Student: One valine near the target's tail is surrounded by aromatic side chains from the binder. What are these two proteins?

Tutor: The target is the sulfur carrier subunit of Staphylococcus molybdopterin synthase, and the binder is a nanobody. All structures here are computed, and each substitution's effect is deduced from how the predicted interface rates, not from measurement.

Student: So we have the target: MQILYFAELKEILKKNTEIIEINDSISVKQLKETINAKYPEVSEKTYQIAVNEEFVQDNDTVKNMDIVALIPPVSGG

And the starting nanobody, numbered sequentially rather than by an antibody scheme: EVQLVESGGGLVQAGGSLRLSCVASGIEGSSLAMAWYRQPPGNERDWVATIMGRSPSYADSVKGRFTVSRDNAKNTLYLQMNSLEPEDTATYYCWDFEYEIWGQGTLVTVSS

Modelled complex:
């Protein structure tokens, strides 16, 4: 999957995109857990998730070829 | 240079409607994600709505009353505001997540 980072996430992680390989599908909840484990510095941040330009919920599915956007609120900087 | 210019604000009675526009200039193609925020007088800037591609998300306080949309051919973000309440009085700003810029704002005043 390709992840797009926006706003404070991009600033904290020093990157605007990343490819994470998965062998099968994962849930949006599992995706959040993966990001938090890989990047503890963003584990406390709030953001919305869109998959292929559509906002999703925790139980929705992410596939290896999907484009995932992490969209935090714009607040204090 | 990239600029955002909001328009469509004004004075409206409670229960009325307004449509705000945010025109983006100086961009290459269309931005992937944009948002509306509002700042009530004497308060912090609050999130109103975000659009990703054509998929919208809304703050609870505006759900069912406000609709965000976009016209990529015109590089324009819209906010249709219906059933306006005095609590909706604020300066409304658009935000572009890719270029990380604010517009100058457009004032909406809802009278009772």
């Amino acid at each position: 999957m390709q992840i797009l980072y926006f706003a404070e996430l991009k600033e904290i992680l020093k990157k605007n995109t990343e490819i994470i390989e998965i062998n099968d599908s994962i849930s949006v909840k599992q995706l959040k857990e993966t990001i938090n484990a890989k990047y503890p510095e963003v584990s406390e941040k709030t953001y919305q998730i869109a998959v292929n330009e559509e906002f999703v919920q925790d139980n929705d599915t992410v596939k290896n070829m999907d484009i995932v956007a992490l969209i935090p609120p714009v607040s204090g900087g | 240079e990239v600029q955002l210019v909001e328009s469509g604000g004004g004075l409206v009675q409670a229960g009325g409607s307004l449509r705000l526009s945010c025109v983006a200039s100086g961009i290459e193609g269309s931005s992937l994600a944009m948002a509306w925020y509002r700042q009530p007088p004497g308060n912090e800037r609050d999130w109103v709505a975000t659009i990703m591609g054509r998929s919208p998300s809304y703050a609870d306080s505006v759900k069912g009353r406000f609709t965000v949309s976009r016209d990529n051919a015109k590089n324009t973000l819209y906010l249709q505001m219906n059933s306006l309440e005095p609590e909706d009085t604020a300066t409304y700003y658009c935000w572009d997540f890719e270029y990380e810029i604010w517009g100058q704002g457009t004032l909406v005043t809802v009278s009772s």

Tutor: Yes. That valine is target V74, met by binder Y37, W95, F97 and W102. Each step is compared with the parent, the best design so far.

Student: First comes M52H/E98Y. Binder M52, in CDR2, contacts target A50, E53, F55, A69 and I71, while E98, in CDR3, grazes target K10. Help, hindrance or neither?

Tutor: A predicted hindrance, with no reliable binding pose. Polar histidine may suit that largely nonpolar patch less than flexible methionine, but either substitution could be responsible.

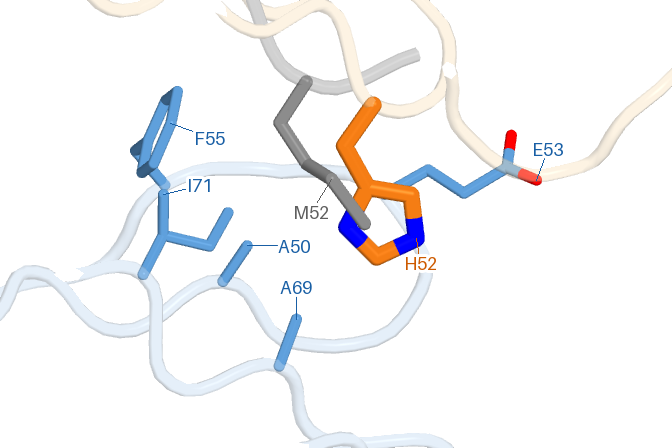
M52H beside target A50, E53, F55, A69 and I71, with the old side chain gray, the new one orange and the target blue. Only one of the repeated predictions is pictured each time, with dashes for its possible hydrogen bonds; the text goes by what most predictions agree on, which may be fewer bonds.

Student: Binder S55, in CDR2, rests against target E54 and hydrogen-bonds to the backbone of target F55. How does S55K compare with the parent?

Tutor: It probably underperforms, and its placement is uncertain. Lysine could pair with nearby glutamates, but the close backbone contact may matter more.

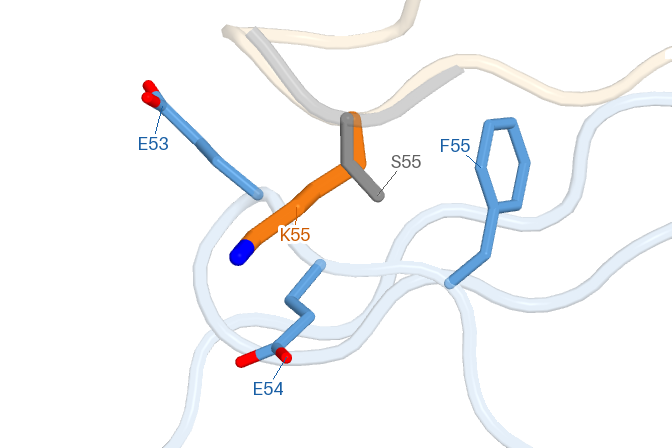
S55K, overlaid on the parent's pose, near target E53, E54 and F55.

Student: Before I order S55A, which trims that same serine, does it hurt?

Tutor: Yes, predicted binding suffers, and no dependable pose emerges. Alanine adds no bulk, so the missing hydroxyl is the likely problem.

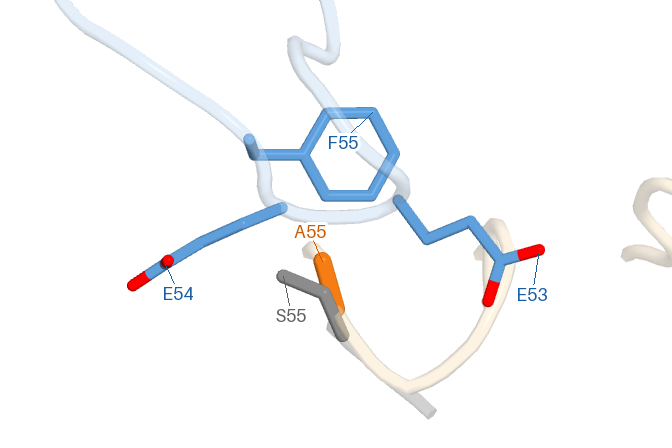
S55A, overlaid on the parent's pose, near target E53, E54 and F55.

Student: Binder G53, in CDR2, brushes target E53, and W95, in CDR3, lies against target V74. Is G53V/W95L tolerated?

Tutor: No, predicted affinity drops and the docking is unclear. Leucine may cover V74 less well, or valine may strain the loop; the two aren't separated.

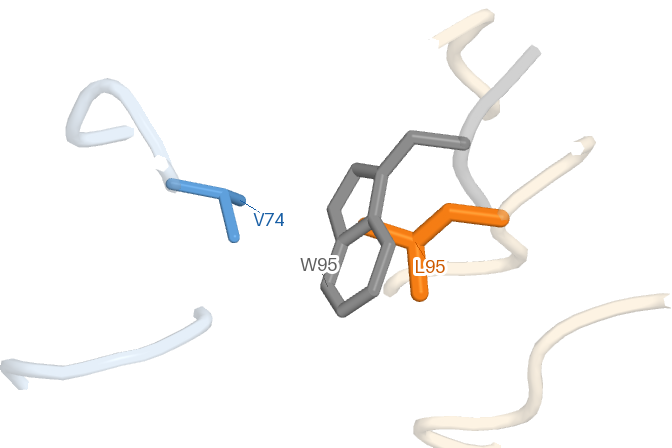
W95L beside target V74.

Student: Binder S57, in CDR2, hydrogen-bonds to target Q48 and touches F55. F97, in CDR3, contacts target F6, A7, I71 and V74. Would S57F/F97Y set us back?

Tutor: Yes, modelled binding worsens, without a trustworthy pose. Phenylalanine cannot make serine's side-chain hydrogen bond, but this pair alone can't assign blame.

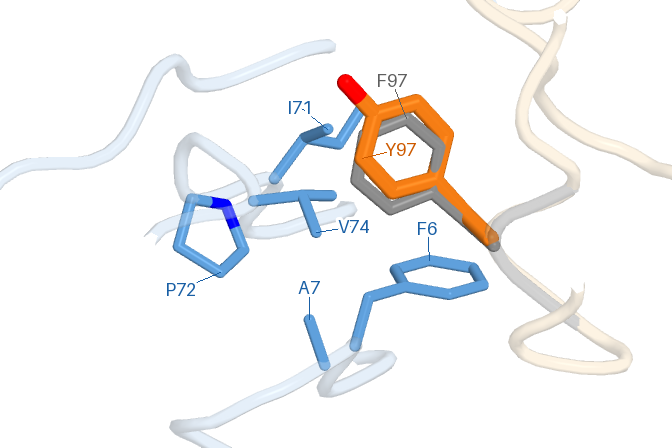
F97Y, overlaid on the parent's pose, among target F6, A7, I71, P72 and V74.

Student: Does F97L, in that same nonpolar pocket, strengthen or weaken the complex?

Tutor: It is predicted to weaken it, leaving the arrangement unresolved. Leucine is hydrophobic too, so the ring's size and flat shape probably count.

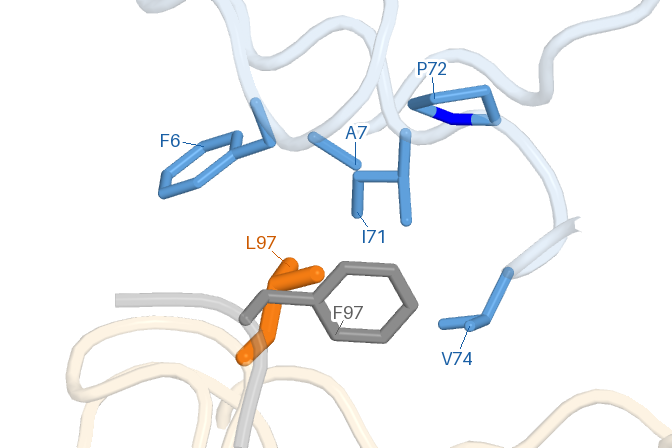
F97L among target F6, A7, I71, P72 and V74.

Student: G53Y/E100F changes the glycine near target E53 and the CDR3 glutamate that forms a salt bridge with target K10. Your verdict?

Tutor: A hindrance in the prediction, with no settled pose. The salt bridge is necessarily gone, although tyrosine replacing glycine could also contribute.

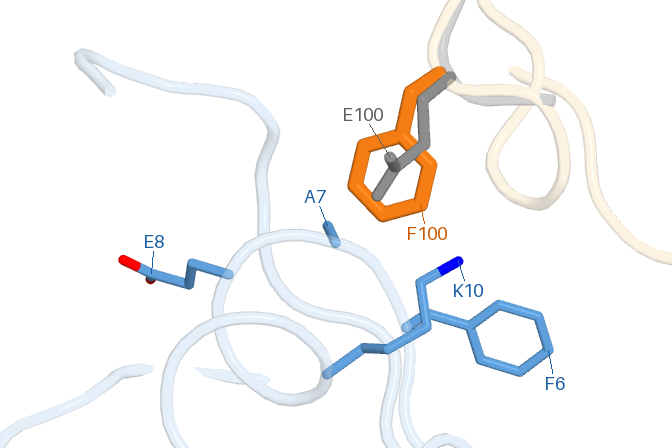
E100F, overlaid on the parent's pose, near target F6, A7, E8 and K10.

Student: Binder L32, in CDR1, touches target F6 and E53. How does L32F measure up?

Tutor: It probably falls short of the parent, and can't be placed reliably. The rigid ring may fit poorly where leucine sits.

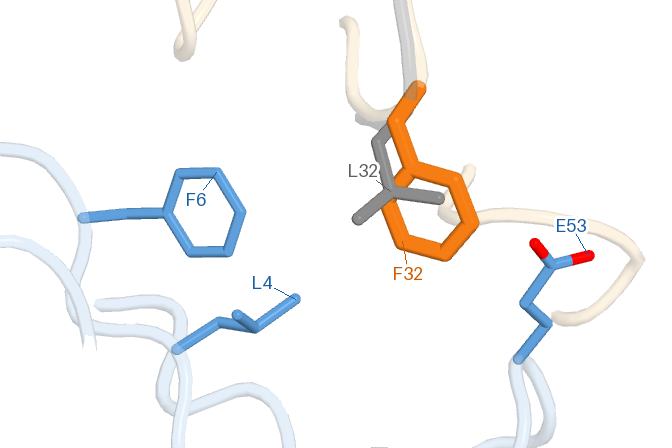
L32F, overlaid on the parent's pose, near target L4, F6 and E53.

Student: Does S55Y hurt, at the serine beside target E54 and F55?

Tutor: Yes, binding is expected to suffer, and the pose is doubtful. Tyrosine has a hydroxyl, but presumably holds it too far out to stand in for serine.

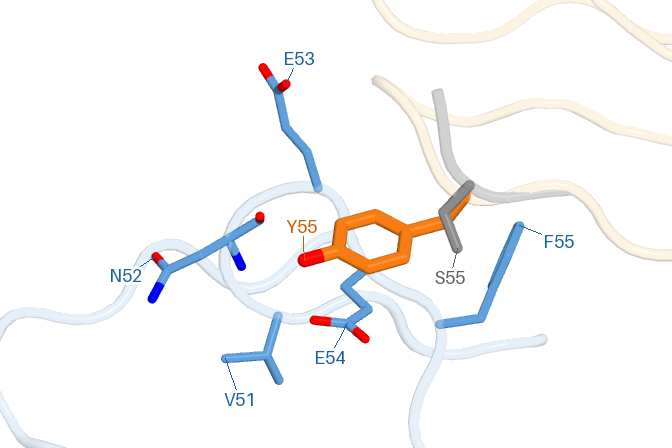
S55Y, overlaid on the parent's pose, near target N52, E53, E54 and F55.

Student: Is F97N tolerated, replacing the ring against target F6, A7, I71 and V74?

Tutor: No, computed affinity falls, with no convincing complex. A small polar amide probably leaves those nonpolar groups poorly covered.

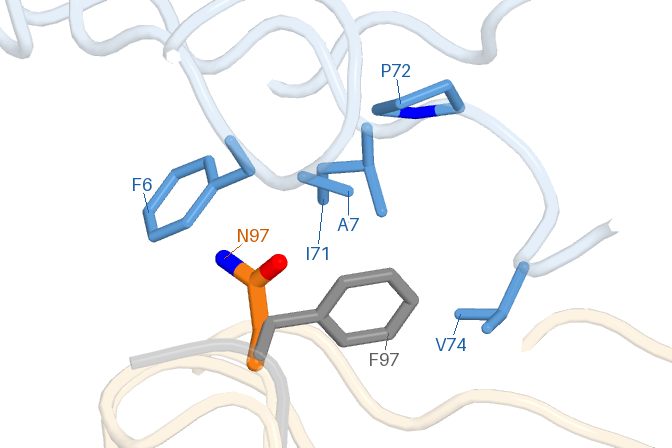
F97N, overlaid on the parent's pose, among target F6, A7, I71, P72 and V74.

Student: Binder A33, in CDR1, only just reaches target I71. Would A33V be a step backward?

Tutor: No, a large predicted step forward, and it becomes the parent. V33 nestles against target F6 and I71. Its two extra methyl groups seem to fill a hydrophobic gap.

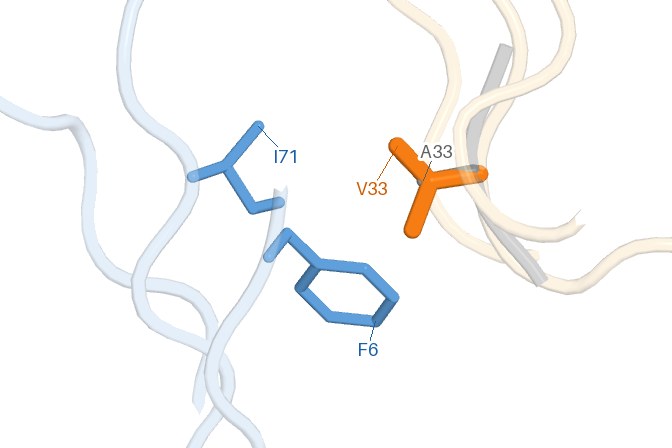
A33V beside target F6 and I71.

Student: In this parent, binder F97 contacts target F6, I71 and V74. Does F97Q strengthen or weaken the complex?

Tutor: It weakens it greatly in the prediction, and the pose becomes unreliable. Glutamine is longer than asparagine, but likely still a poor substitute for an aromatic face.

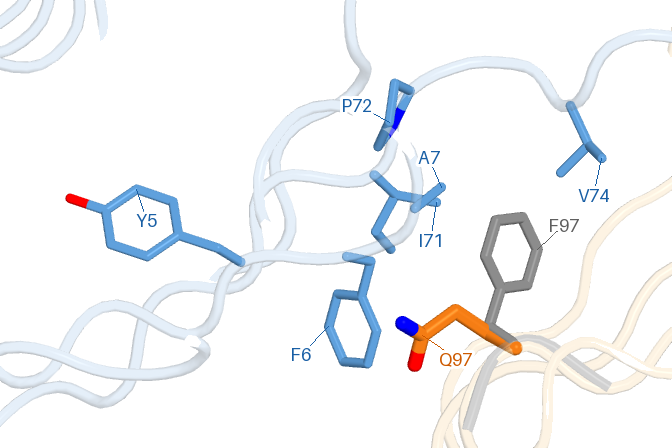
F97Q, overlaid on the parent's pose, near target F6, A7, I71, P72 and V74.

Student: S55W/F97L alters both the serine bonded to target F55 and that ring by V74. Help or hindrance?

Tutor: A major predicted hindrance, with no clear docking. Both positions have already proved sensitive, so each may contribute.

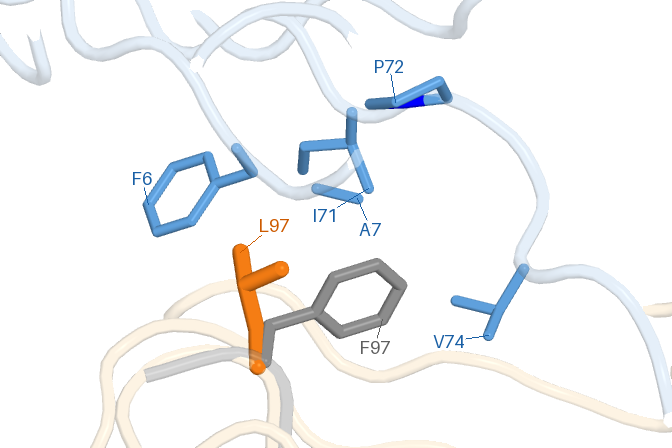
F97L, overlaid on the parent's pose, among target F6, A7, I71, P72 and V74.

Student: Binder P56, in CDR2, skims target F55, and E98 now skims target F6. How does P56G/E98D compare with the parent?

Tutor: It probably outperforms it, and both substitutions carry forward. The new residues still make only glancing contact, while binder L32 loses target E53 and M52 loses target A50 and I71. The contacts don't explain the gain, and neither substitution can take sole credit.

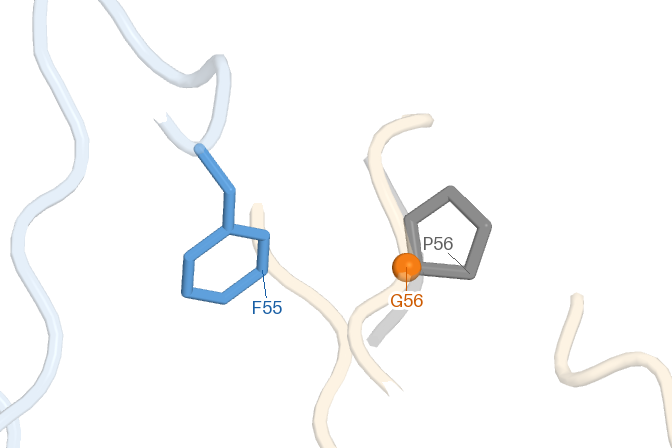
P56G beside target F55.

Student: Before I order V33Y, replacing the valine against target F6 and I71, does it hurt?

Tutor: Yes, predicted binding suffers badly, and no firm pose remains. The gap apparently accommodates more than alanine but less than tyrosine.

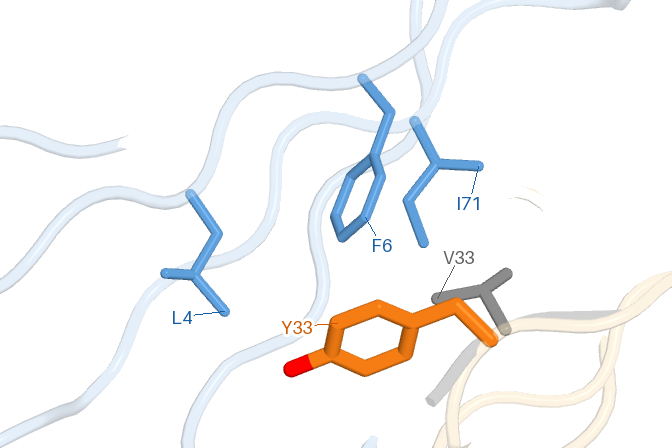
V33Y near target L4, F6 and I71.

Student: Binder F97 now touches target F6, A7, I71 and V74. Is F97W tolerated?

Tutor: No, expected affinity falls sharply and the placement is uncertain. Being aromatic isn't sufficient; the double ring is probably too wide.

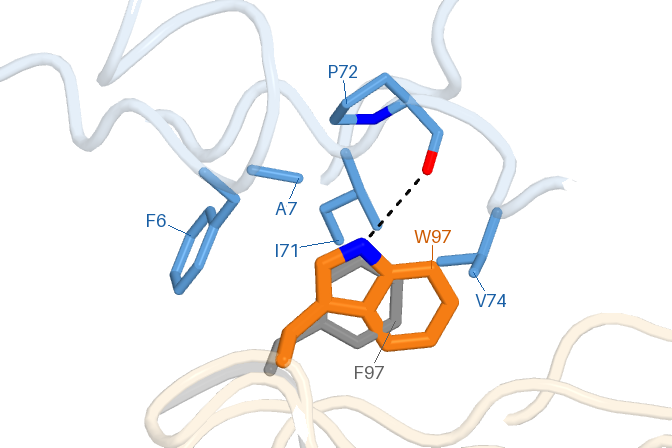
F97W among target F6, A7, I71, P72 and V74.

Student: Would F97Y on its own, in that same pocket, move us backward?

Tutor: No, the prediction moves forward, giving a new parent. Y97 keeps the ring's contacts and adds a hydrogen bond to the backbone of target P72, a plausible reason for the gain. Binder L32 also regains contact with target F6. This casts suspicion on S57F in the earlier pair, though the parent has changed since then.

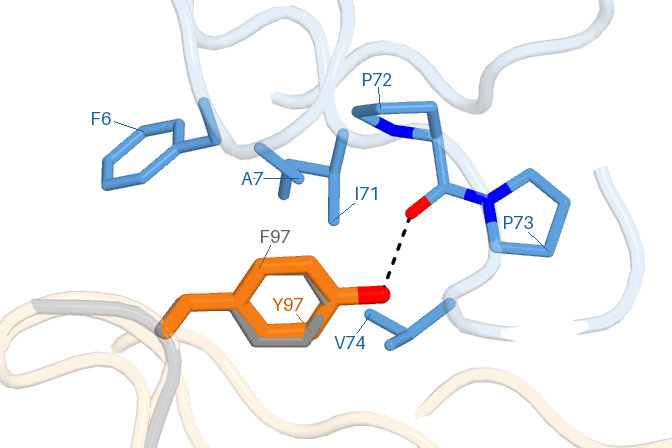
F97Y among target F6, A7, I71, P72, P73 and V74.

Student: Binder R54, in CDR2, has no lasting contact with the target. Does R54S strengthen or weaken the complex?

Tutor: Neither, by the prediction, so the parent stays. Serine makes no consistent contact either, which probably explains the indifference.

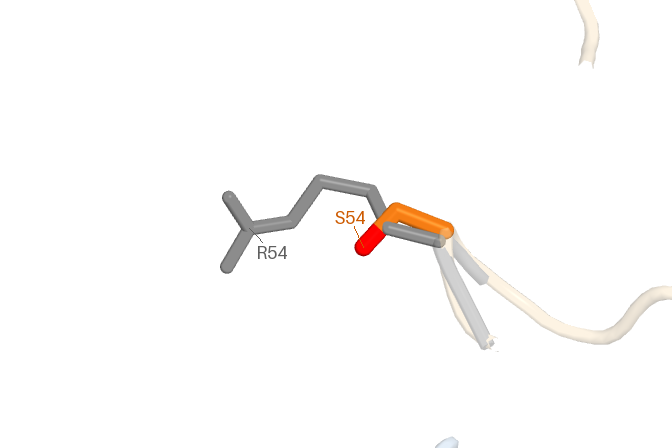
R54S, with no target residue near enough to draw.

Student: Which design comes out best?

Tutor: A33V/P56G/F97Y/E98D, predicted to bind far better than the start, with a confidently modelled interface: EVQLVESGGGLVQAGGSLRLSCVASGIEGSSLVMAWYRQPPGNERDWVATIMGRSGSYADSVKGRFTVSRDNAKNTLYLQMNSLEPEDTATYYCWDYDYEIWGQGTLVTVSS

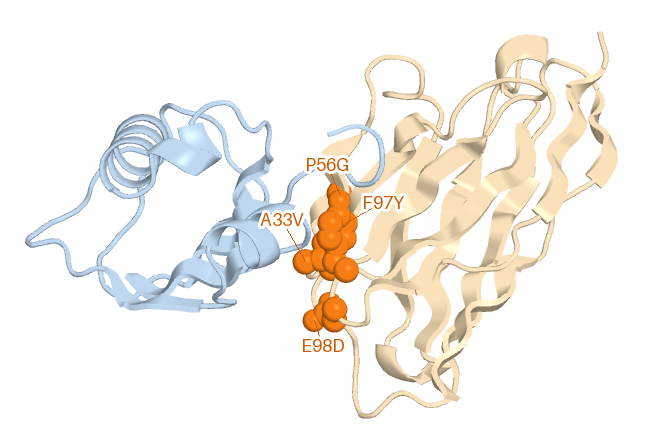
The final complex, target pale blue and binder pale orange, with A33V, P56G, F97Y and E98D as orange spheres.

Student: So what does this target want from a binder?

Tutor: The predictions favor closely fitted hydrophobic cover over target F6, I71 and V74. That means a compact valine at binder position 33, leucine at 32, and a single aromatic ring at 97, preferably tyrosine, which reaches the target's P72 backbone. Binder Y37, W95 and W102 complete the enclosure of V74, with Y37 also bonding to its backbone.

Around target F55, they favor keeping binder S55, along with M52 and the S57 that bonds to target Q48. Binder E100 retains its salt bridge to target K10, although it sits near the like-charged E11. M52, S57, W95 and E100 were changed only in pairs, so their individual importance is less certain, as is the separate benefit of G56 or D98.

The predictions argue against rings at binder positions 32 and 33, against replacing S55, and against leucine, amides or tryptophan at 97.